A tryptophan in a loop marked the site on this target, the large ribosomal subunit protein uL23 from the Patescibacteria group. Around it lay a hydrophobic tail, a stretch of β-sheet and a run of lysines and arginines. All structures and binding outcomes described here were computed by a prediction model, and none was measured.

The target sequence was: MKENADINSYNVLIEPWVTEKAHEKMSMNKYIFRVGDNSVKNSIKKAIEKLYNVSVIKVNIVNIPKKKRVSGRHIGWKAGYKKAIVTLKEGNKIELFKGV

The starting minibinder was: SEREEALRRLLRDFERELEEVAERNPSPETRGELRRIRERYRRMLDRILERFAEQGVSPQQLMRVKFFIQNQMFILLDRALDELDEALEEESQ

The predicted pose of the binder on its target:
């Protein structure tokens, strides 16, 4: 039991697809996706489940507003977008090359 | 697997380079530098995926991989741009 917990901790540190900062700030079973402006939770859940063959238990949508930016005499805009924080069932992870 | 490790290394190197550029000497022109880094890493990803295609990875699987990695790159770039904006606000004080 202790040996299995150590192995799981080691695997988490070596195999996350998300960067170390994302790992520190998020659970290993959570992923962030940019999604379309018309997306709803249920459609996002179904798409991720079908695309990556995982079980999604929760989807949180965050609207990121556009942001005015100034660079010297120039004014620009960071475009807004919608992101989804997708929580997978415990033990699930996105595997890109399963069976290949 | 060797393919997954190559992709993890790509993202790790991308994140490291974004952080170094955003923190070392921030200026408004740094935004363009960060975006150019992502475009370079997108081209590197394309070359990696071409190798996977030569190794027999199906077009459908390549598309799934490309979508996933490009999504991760977007998240990393967005974070780096936010950190840069915060650093620039601090210098203006």
């Amino acid at each position: 039991m202790k040996e299995n917990a150590d192995i799981n901790s080691y695997n988490v540190l070596i195999e996350p697809w998300v960067t170390e900062k994302a790992h520190e700030k998020m659970s290993m079973n959570k992923y962030i996706f940019r999604v379309g402006d018309n997306s709803v939770k249920n459609s996002i859940k179904k798409a991720i489940e079908k695309l990556y063959n995982v079980s999604v238990i929760k989807v949180n949508i965050v609207n990121i507003p556009k942001k005015k930016r100034v660079s010297g005499r120039h004014i620009g805009w960071k475009a807004g977008y919608k992101k989804a924080i997708v929580t997978l069932k415990e033990g699930n992870k996105i595997e890109l090359f399963k069976g290949v | 697997s060797e393919r997954e490790e190559a992709l993890r290394r790509l993202l790790r190197d991308f994140e490291r380079e974004l952080e170094e550029v955003a923190e070392r000497n921030p200026s408004p022109e740094t935004r363009g530098e960060l975006r150019r880094i992502r475009e370079r890493y997108r081209r590197m990803l394309d070359r990696i995926l071409e190798r996977f295609a030569e190794q027999g990875v199906s077009p459908q699987q390549l598309m799934r991989v490309k979508f996933f990695i490009q999504n991760q790159m977007f998240i990393l770039l967005d974070r780096a741009l936010d950190e840069l904006d915060e650093a620039l606000e601090e210098e203006s004080q």

The binder's first helix lay against target W17 and F97, and its second touched target R69 and S71. The third ran the length of the site, from target L51 and L96 across the strand bearing I32, F33 and R34 to the basic residues K67, R69 and K78. Every swap was made in the binder and compared with the baseline, the best design up to that point.

In trial 1, E4F was predicted to weaken binding. Binder E4, in the first helix, had rested against target W17 and F97. Another ring might seem a natural partner for those two, but the model could not place the variant reliably, so there were no new contacts from which to read a cause.

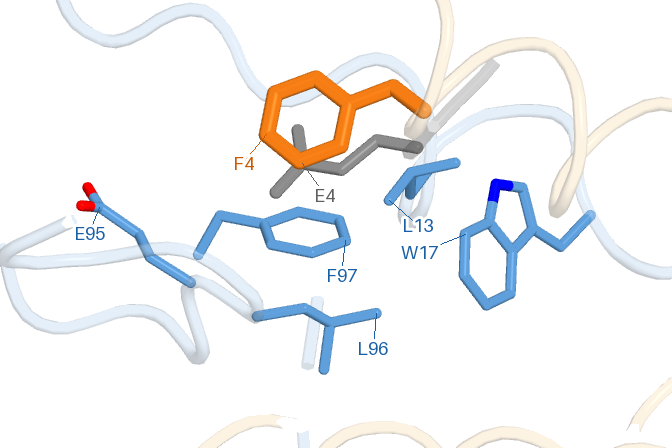
The E4F swap near target W17, L96 and F97, with the old side chain in gray, the new one in orange and target residues in blue. Throughout, dashed lines are the polar contacts of just the one model drawn; a bond that most other predictions lack is treated as absent in the text.

The sequence containing E15D, in trial 2, bound much more loosely in the model. Binder E15, also in the first helix, had made no lasting contact with the target, and the variant had no dependable placement. Aspartate keeps the charge but favors helices less than glutamate does, so the cost may have arisen within the binder.

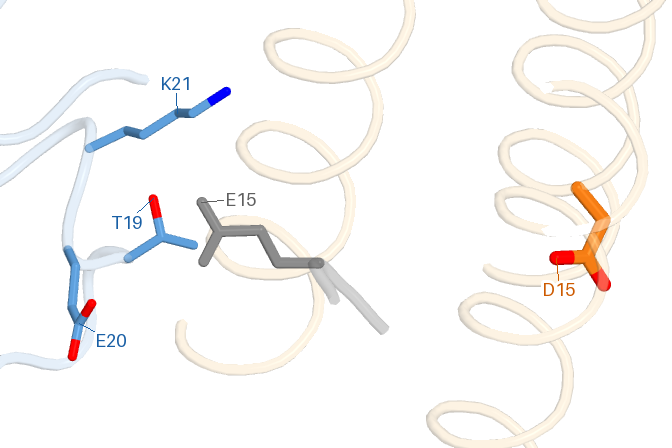
E15D, laid onto the earlier design's pose, near target T19, E20 and K21.

With L76K applied in trial 3, binding was expected to stay about the same. Binder L76, in the third helix, had no regular partner on the target, and the lysine only grazed target V18. Binder R8 lost its hydrogen bond to the backbone of target E15 at no evident cost. The starting design remained the baseline.

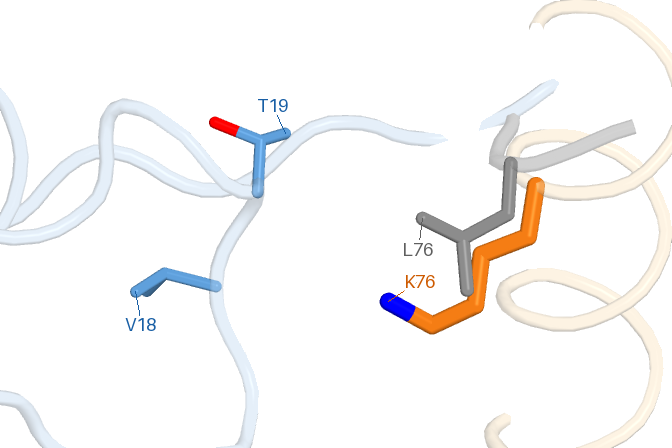
L76K beside target V18 and T19.

In trial 4, the model suggested that E4D left affinity roughly where it was. The shorter acid gave up target W17 but stayed against F97 and hydrogen-bonded to its backbone. Farther along, binder N71 lost its bond to the backbone of target I32 and came to rest against R34. These exchanges apparently balanced, and the swap was not kept.

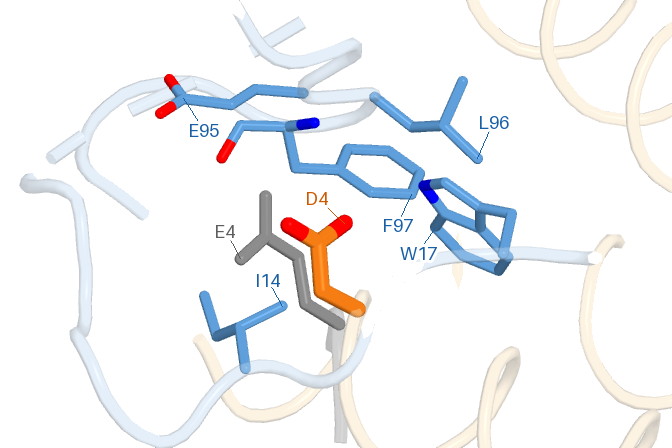
E4D with target W17, E95, L96 and F97.

For N71H, in trial 5, predicted binding was far lower. Binder N71, midway along the third helix, had lain against target F33 and hydrogen-bonded to the backbone of I32 and R34. A small amide can both donate to and accept from a strand's backbone, and a bulkier ring probably could not reproduce that geometry. No trustworthy complex emerged to confirm this.

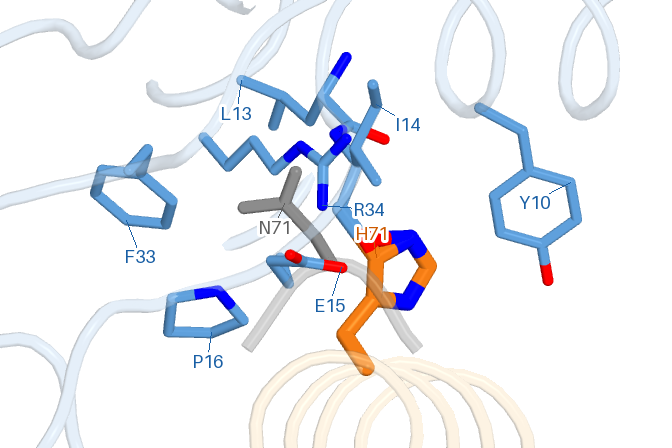
N71H among target L13, I14, F33 and R34.

Trial 6 brought R31W + L81E, and computed binding improved over the baseline. Binder R31, in the second helix, had pressed a positive charge against target R69, and tryptophan kept the contact without the repulsion. In the third helix, binder L81 had had no consistent partner, whereas E81 lay along target K78. The binder also repositioned, bringing its R64 against target Y52 and loosening some contacts around W17 and F97. Both swaps suited a basic surface, though neither was tested alone. The pair became the baseline.

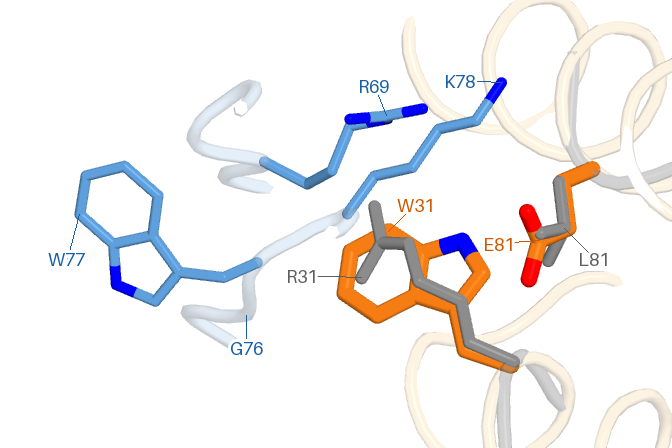
R31W + L81E near target R69 and K78, with the old binder laid onto the new pose.

N71L, in trial 7, was predicted to weaken binding sharply. Leucine is close to asparagine in size, but its side chain cannot hydrogen-bond to the backbone of target I32 and R34. The model found no convincing way to dock the variant, which suggested that filling the space was not enough.

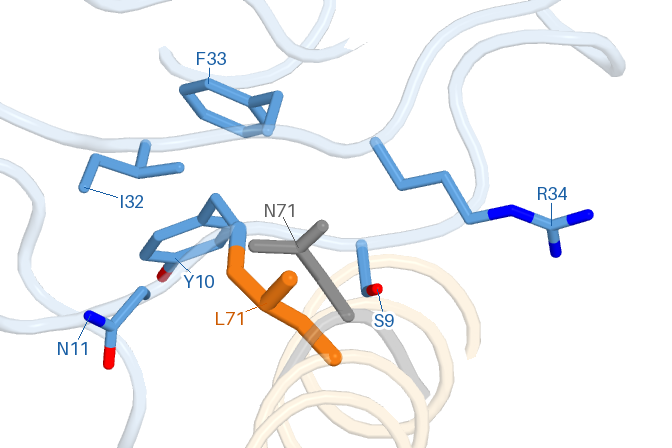
N71L beside target I32, F33 and R34.

In trial 8, the sequence containing F74K + D78Q was modelled as binding much more loosely. In the third helix, binder F74 had lain against target R34 and Y81, while binder D78 had formed a salt bridge with K78 and a hydrogen bond with Y81. The variant's placement was uncertain. Adding a positive charge and removing a negative one plausibly suited this basic patch poorly, but the two effects could not be separated.

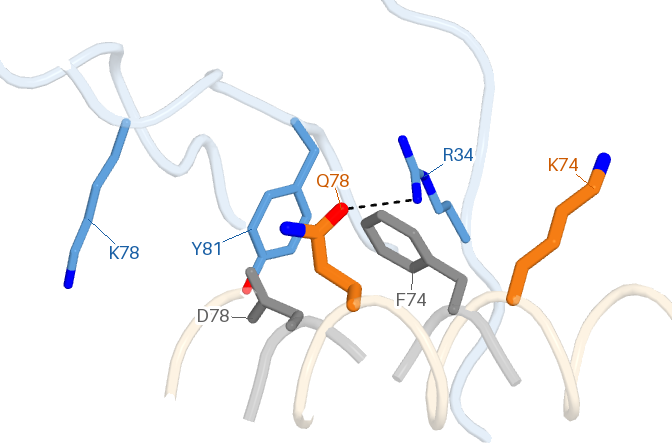
F74K + D78Q with target R34, K78 and Y81.

When D82W + D85Q was applied in trial 9, binding was expected to weaken. These acids, late in the third helix, had formed salt bridges with target K78 and R69 respectively. W82 instead met target I64, P65 and K67, and Q85 touched K67 and bonded to the backbone of K68. The binder moved, and its R64 lost hold of target Y52. The new contacts seemingly did not repay those lost.

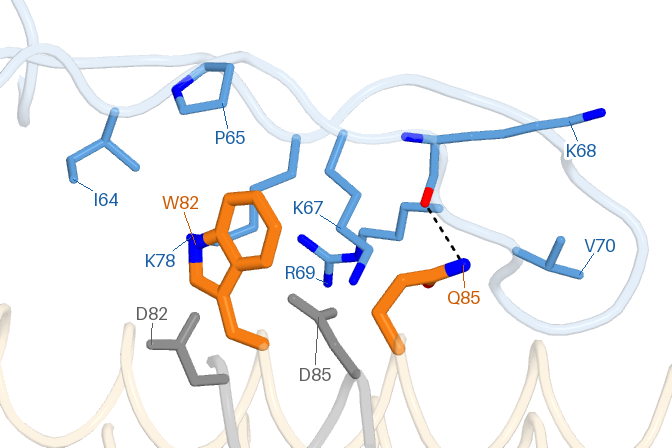
D82W + D85Q near target I64, P65, K67, K68, R69 and K78.

The model suggested that V65S, in trial 10, lowered affinity. Valine and serine alike only brushed target L96 and V100 from the third helix. However, the binder settled differently: its R8 and L11 left target W17, and its Q61 lost a bond to the backbone of L96. A nonpolar side chain here may have helped seat the helices against the tail.

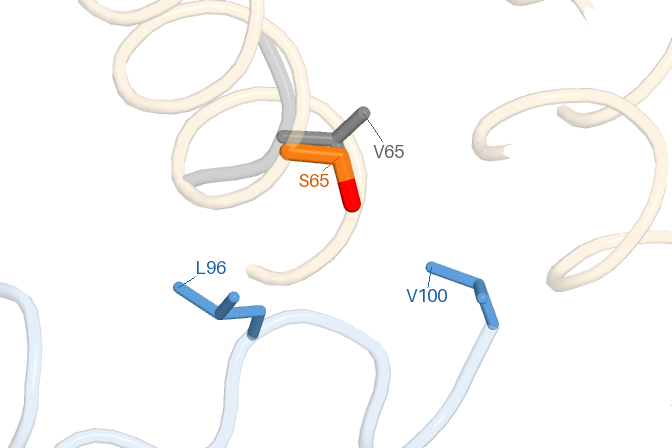
V65S next to target L96 and V100.

For D78G, in trial 11, computed binding was lower. Glycine gave up the salt bridge to target K78 and the hydrogen bond and close contact with Y81, and it also tends to destabilize helices. The binder shifted so that its P28 met target I75 and G76 and its E29 bonded to H74, evidently too little to replace the aspartate.

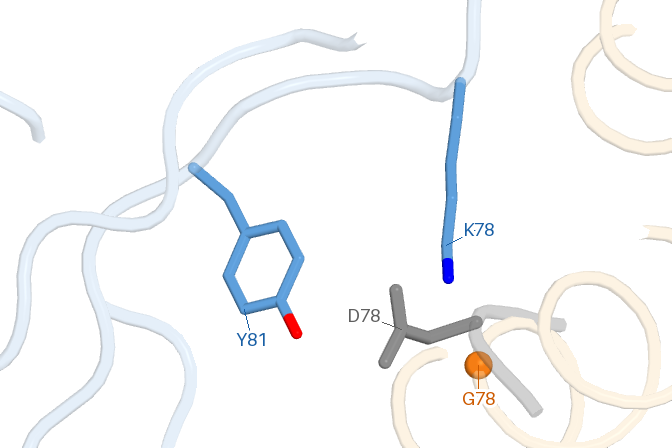
D78G with target K78 and Y81.

Trial 12 made the swap I75F, and predicted binding improved greatly over the baseline. Binder I75, in the third helix, had touched only target I32. The phenylalanine reached I14, I32, F33, R34, Y81 and K83, apparently filling space over the sheet that isoleucine had left open. As the binder reseated, its R8 bonded to the backbone of target W17, and its L11 and R12 met V18. This design became the baseline.

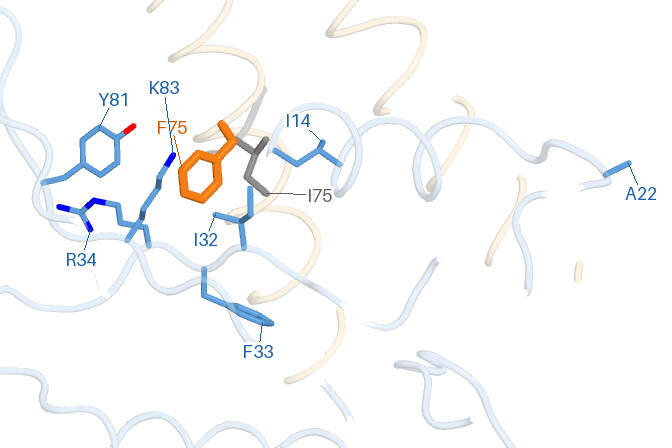
I75F among target I14, I32, F33, R34, Y81 and K83.

F74M + F75Y, in trial 13, was predicted to weaken binding severely. M74 left target Y81 and scarcely reached R34, and Y75 held none of the phenylalanine's contacts. The binder moved, its R12 leaving target V18 and its P28 leaving H74. The added hydroxyl may have been hard to accommodate against the sheet, but losing the ring at 74 could also have been responsible.

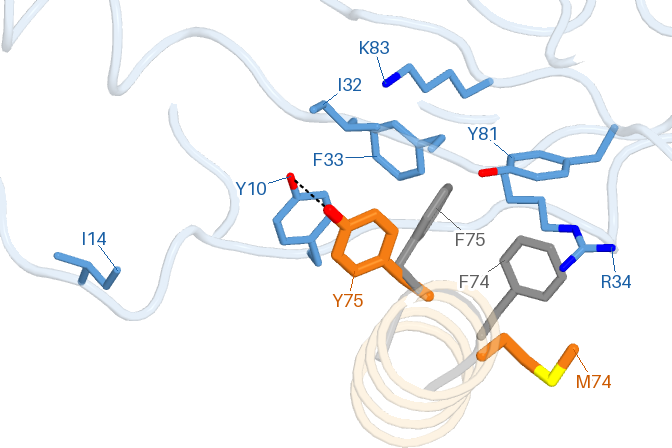
F74M + F75Y near target I32, F33, R34, Y81 and K83.

The sequence containing F74L, in trial 14, bound far more loosely in the model. Leucine still touched target R34 but no longer Y81. Binder L11 and R12 came off target V18, although binder M63 and Q72 found target L51 and L13. Since this swap stood alone, it suggested that hydrophobicity was insufficient here and that a flat ring was needed to span R34 and Y81.

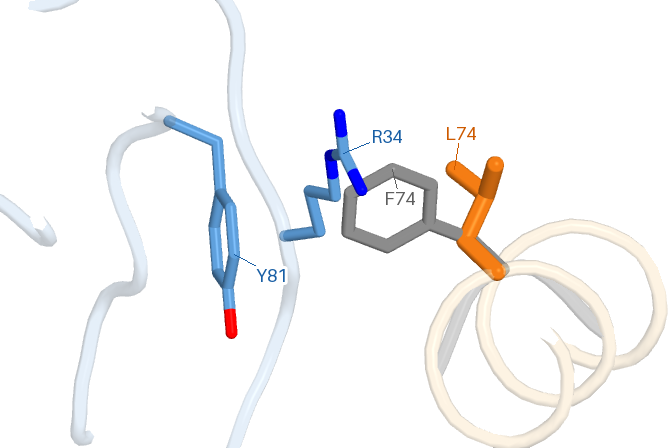
F74L beside target R34 and Y81.

With N71Q in trial 15, binding was expected to fall steeply. Glutamine stayed against target F33 and kept the backbone bond to R34 but lost the one to I32, and binder L76 left target I14. The I32 bond had also vanished with E4D, at no cost, so its loss was an incomplete explanation. Taken with histidine and leucine, the result pointed to a need for both asparagine's short reach and its polar tip.

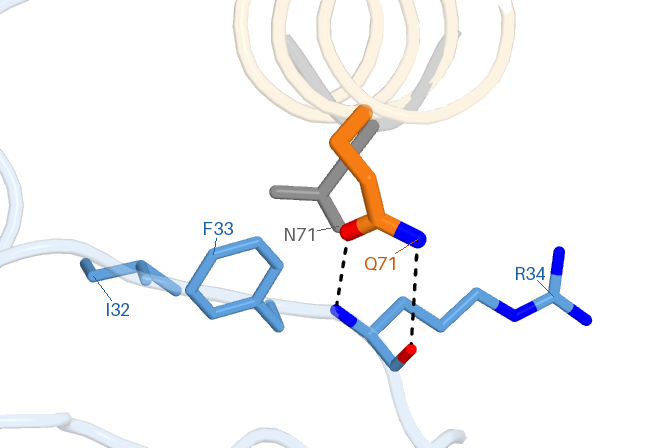
N71Q against target I32, F33 and R34.

In trial 16, the model suggested that R8E + D82N left affinity lower than before. Binder R8 had lain along target W17 and bonded to its backbone, whereas E8 made no lasting contact. N82 traded salt bridges with target K67 and K78 for a hydrogen bond to K78. Binder L11 and F75 also lost touch with target V18 and I14 respectively. Either swap could have caused the decline.

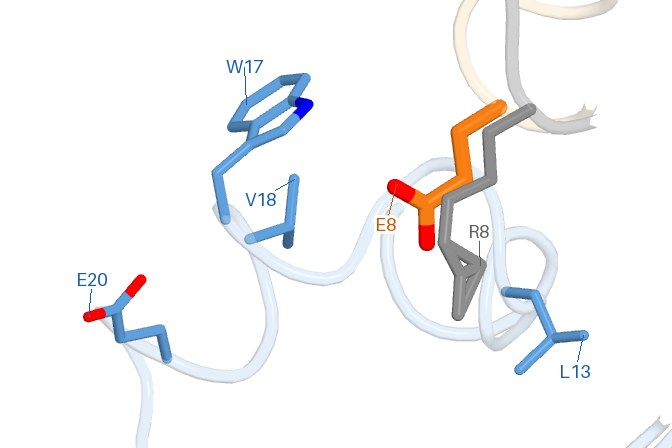
R8E near target L13, W17, V18 and E20.

For L7V, in trial 17, predicted binding was higher. The smaller side chain in the first helix still touched target F97. Binder R3 and F52 moved from F97 to target V100, and the binder's E15 no longer sat close to the like charge of the target's E15. Valine may have let the tail settle more comfortably, though the contacts did not establish that. The swap joined the baseline.

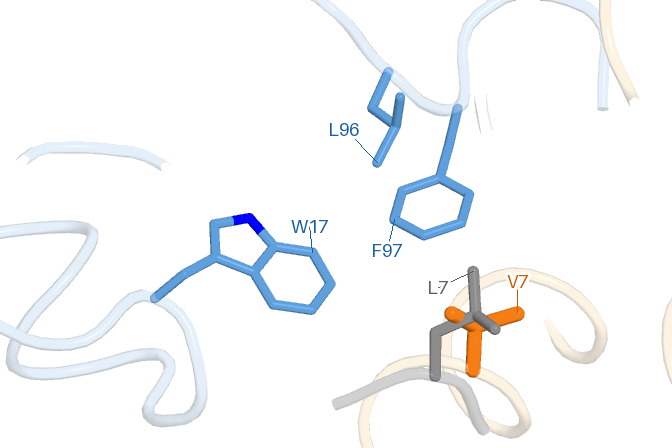
L7V with target W17, L96 and F97.

Trial 18 combined E4L + D78E, and computed binding fell far below the baseline. L4 added target W17 to its F97 contact. E78 kept the salt bridge to target K78 and the bond to Y81, losing only a backbone hydrogen bond with K78. The binder shifted, however: its R3 and F52 met target F97 again, its V7 lost that residue, and its P28 left H74. The modest changes at the swapped positions did not account for so large a drop.

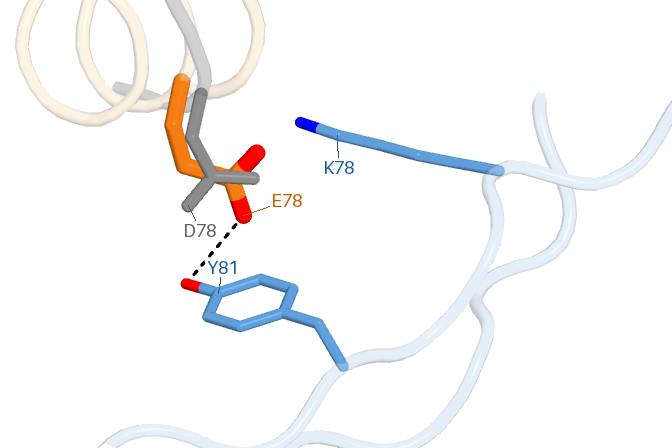
D78E beside target K78 and Y81.

Q61Y + F74Q, in trial 19, was predicted to weaken binding greatly. Binder Q61, early in the third helix, had only skimmed target K98, G99 and V100, while binder F74 had spanned R34 and Y81. The model gave no reliable arrangement for the variant. Losing the ring fitted the earlier results at 74, and the tyrosine's own effect remained unknown.

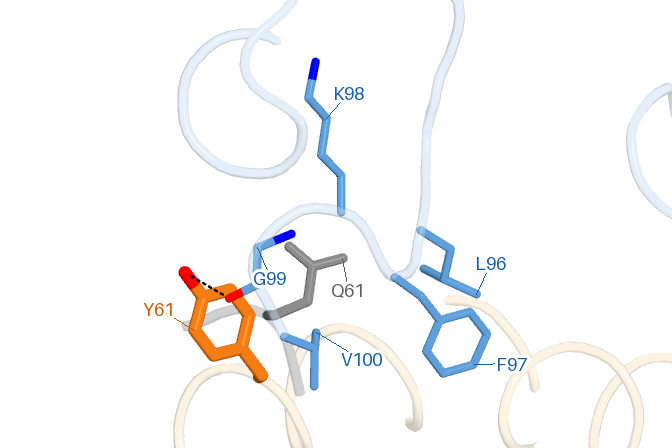
Q61Y near target L96, F97, K98, G99 and V100.

The best design overall carried L7V + R31W + I75F + L81E. It was predicted to bind far better than the start, with a confidently modelled interface.

Its sequence was: SEREEAVRRLLRDFERELEEVAERNPSPETWGELRRIRERYRRMLDRILERFAEQGVSPQQLMRVKFFIQNQMFFLLDRAEDELDEALEEESQ

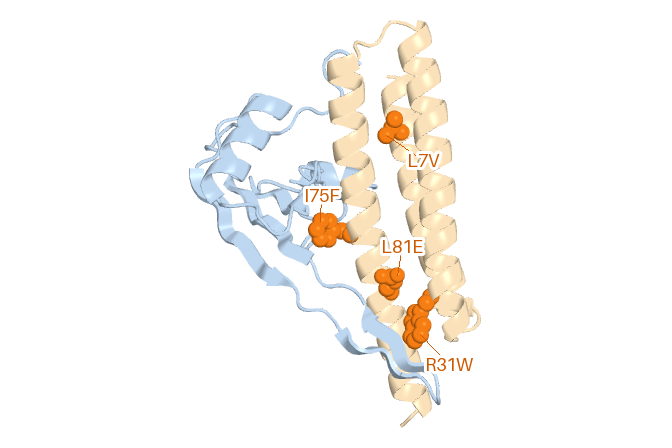
The final complex, with the target in pale blue, the binder in pale orange and the side chains that differ from the start as orange spheres.

The predictions favored a binder built around the middle of its third helix: asparagine at 71 to bond to the backbone of target I32 and R34, phenylalanine at 74 across R34 and Y81, and phenylalanine at 75 against the sheet. Toward the target's basic patch they favored aspartate at 78 and, on the evidence of paired swaps, acids at 81, 82 and 85 and tryptophan in place of arginine at 31. Near target W17 and the tail, they favored valine at 7 and 65 and, less certainly, arginine at 8. Binder F67 and F68 covered the hydrophobic surface around target L51 and Y52 but were never varied.

The changes to avoid, by the same predictions, were replacing N71 or F74 even with close relatives, removing acids that faced target K67, R69 and K78, putting a large hydrophobic residue at 4, and shortening binder E15 to aspartate despite its lack of a firm partner.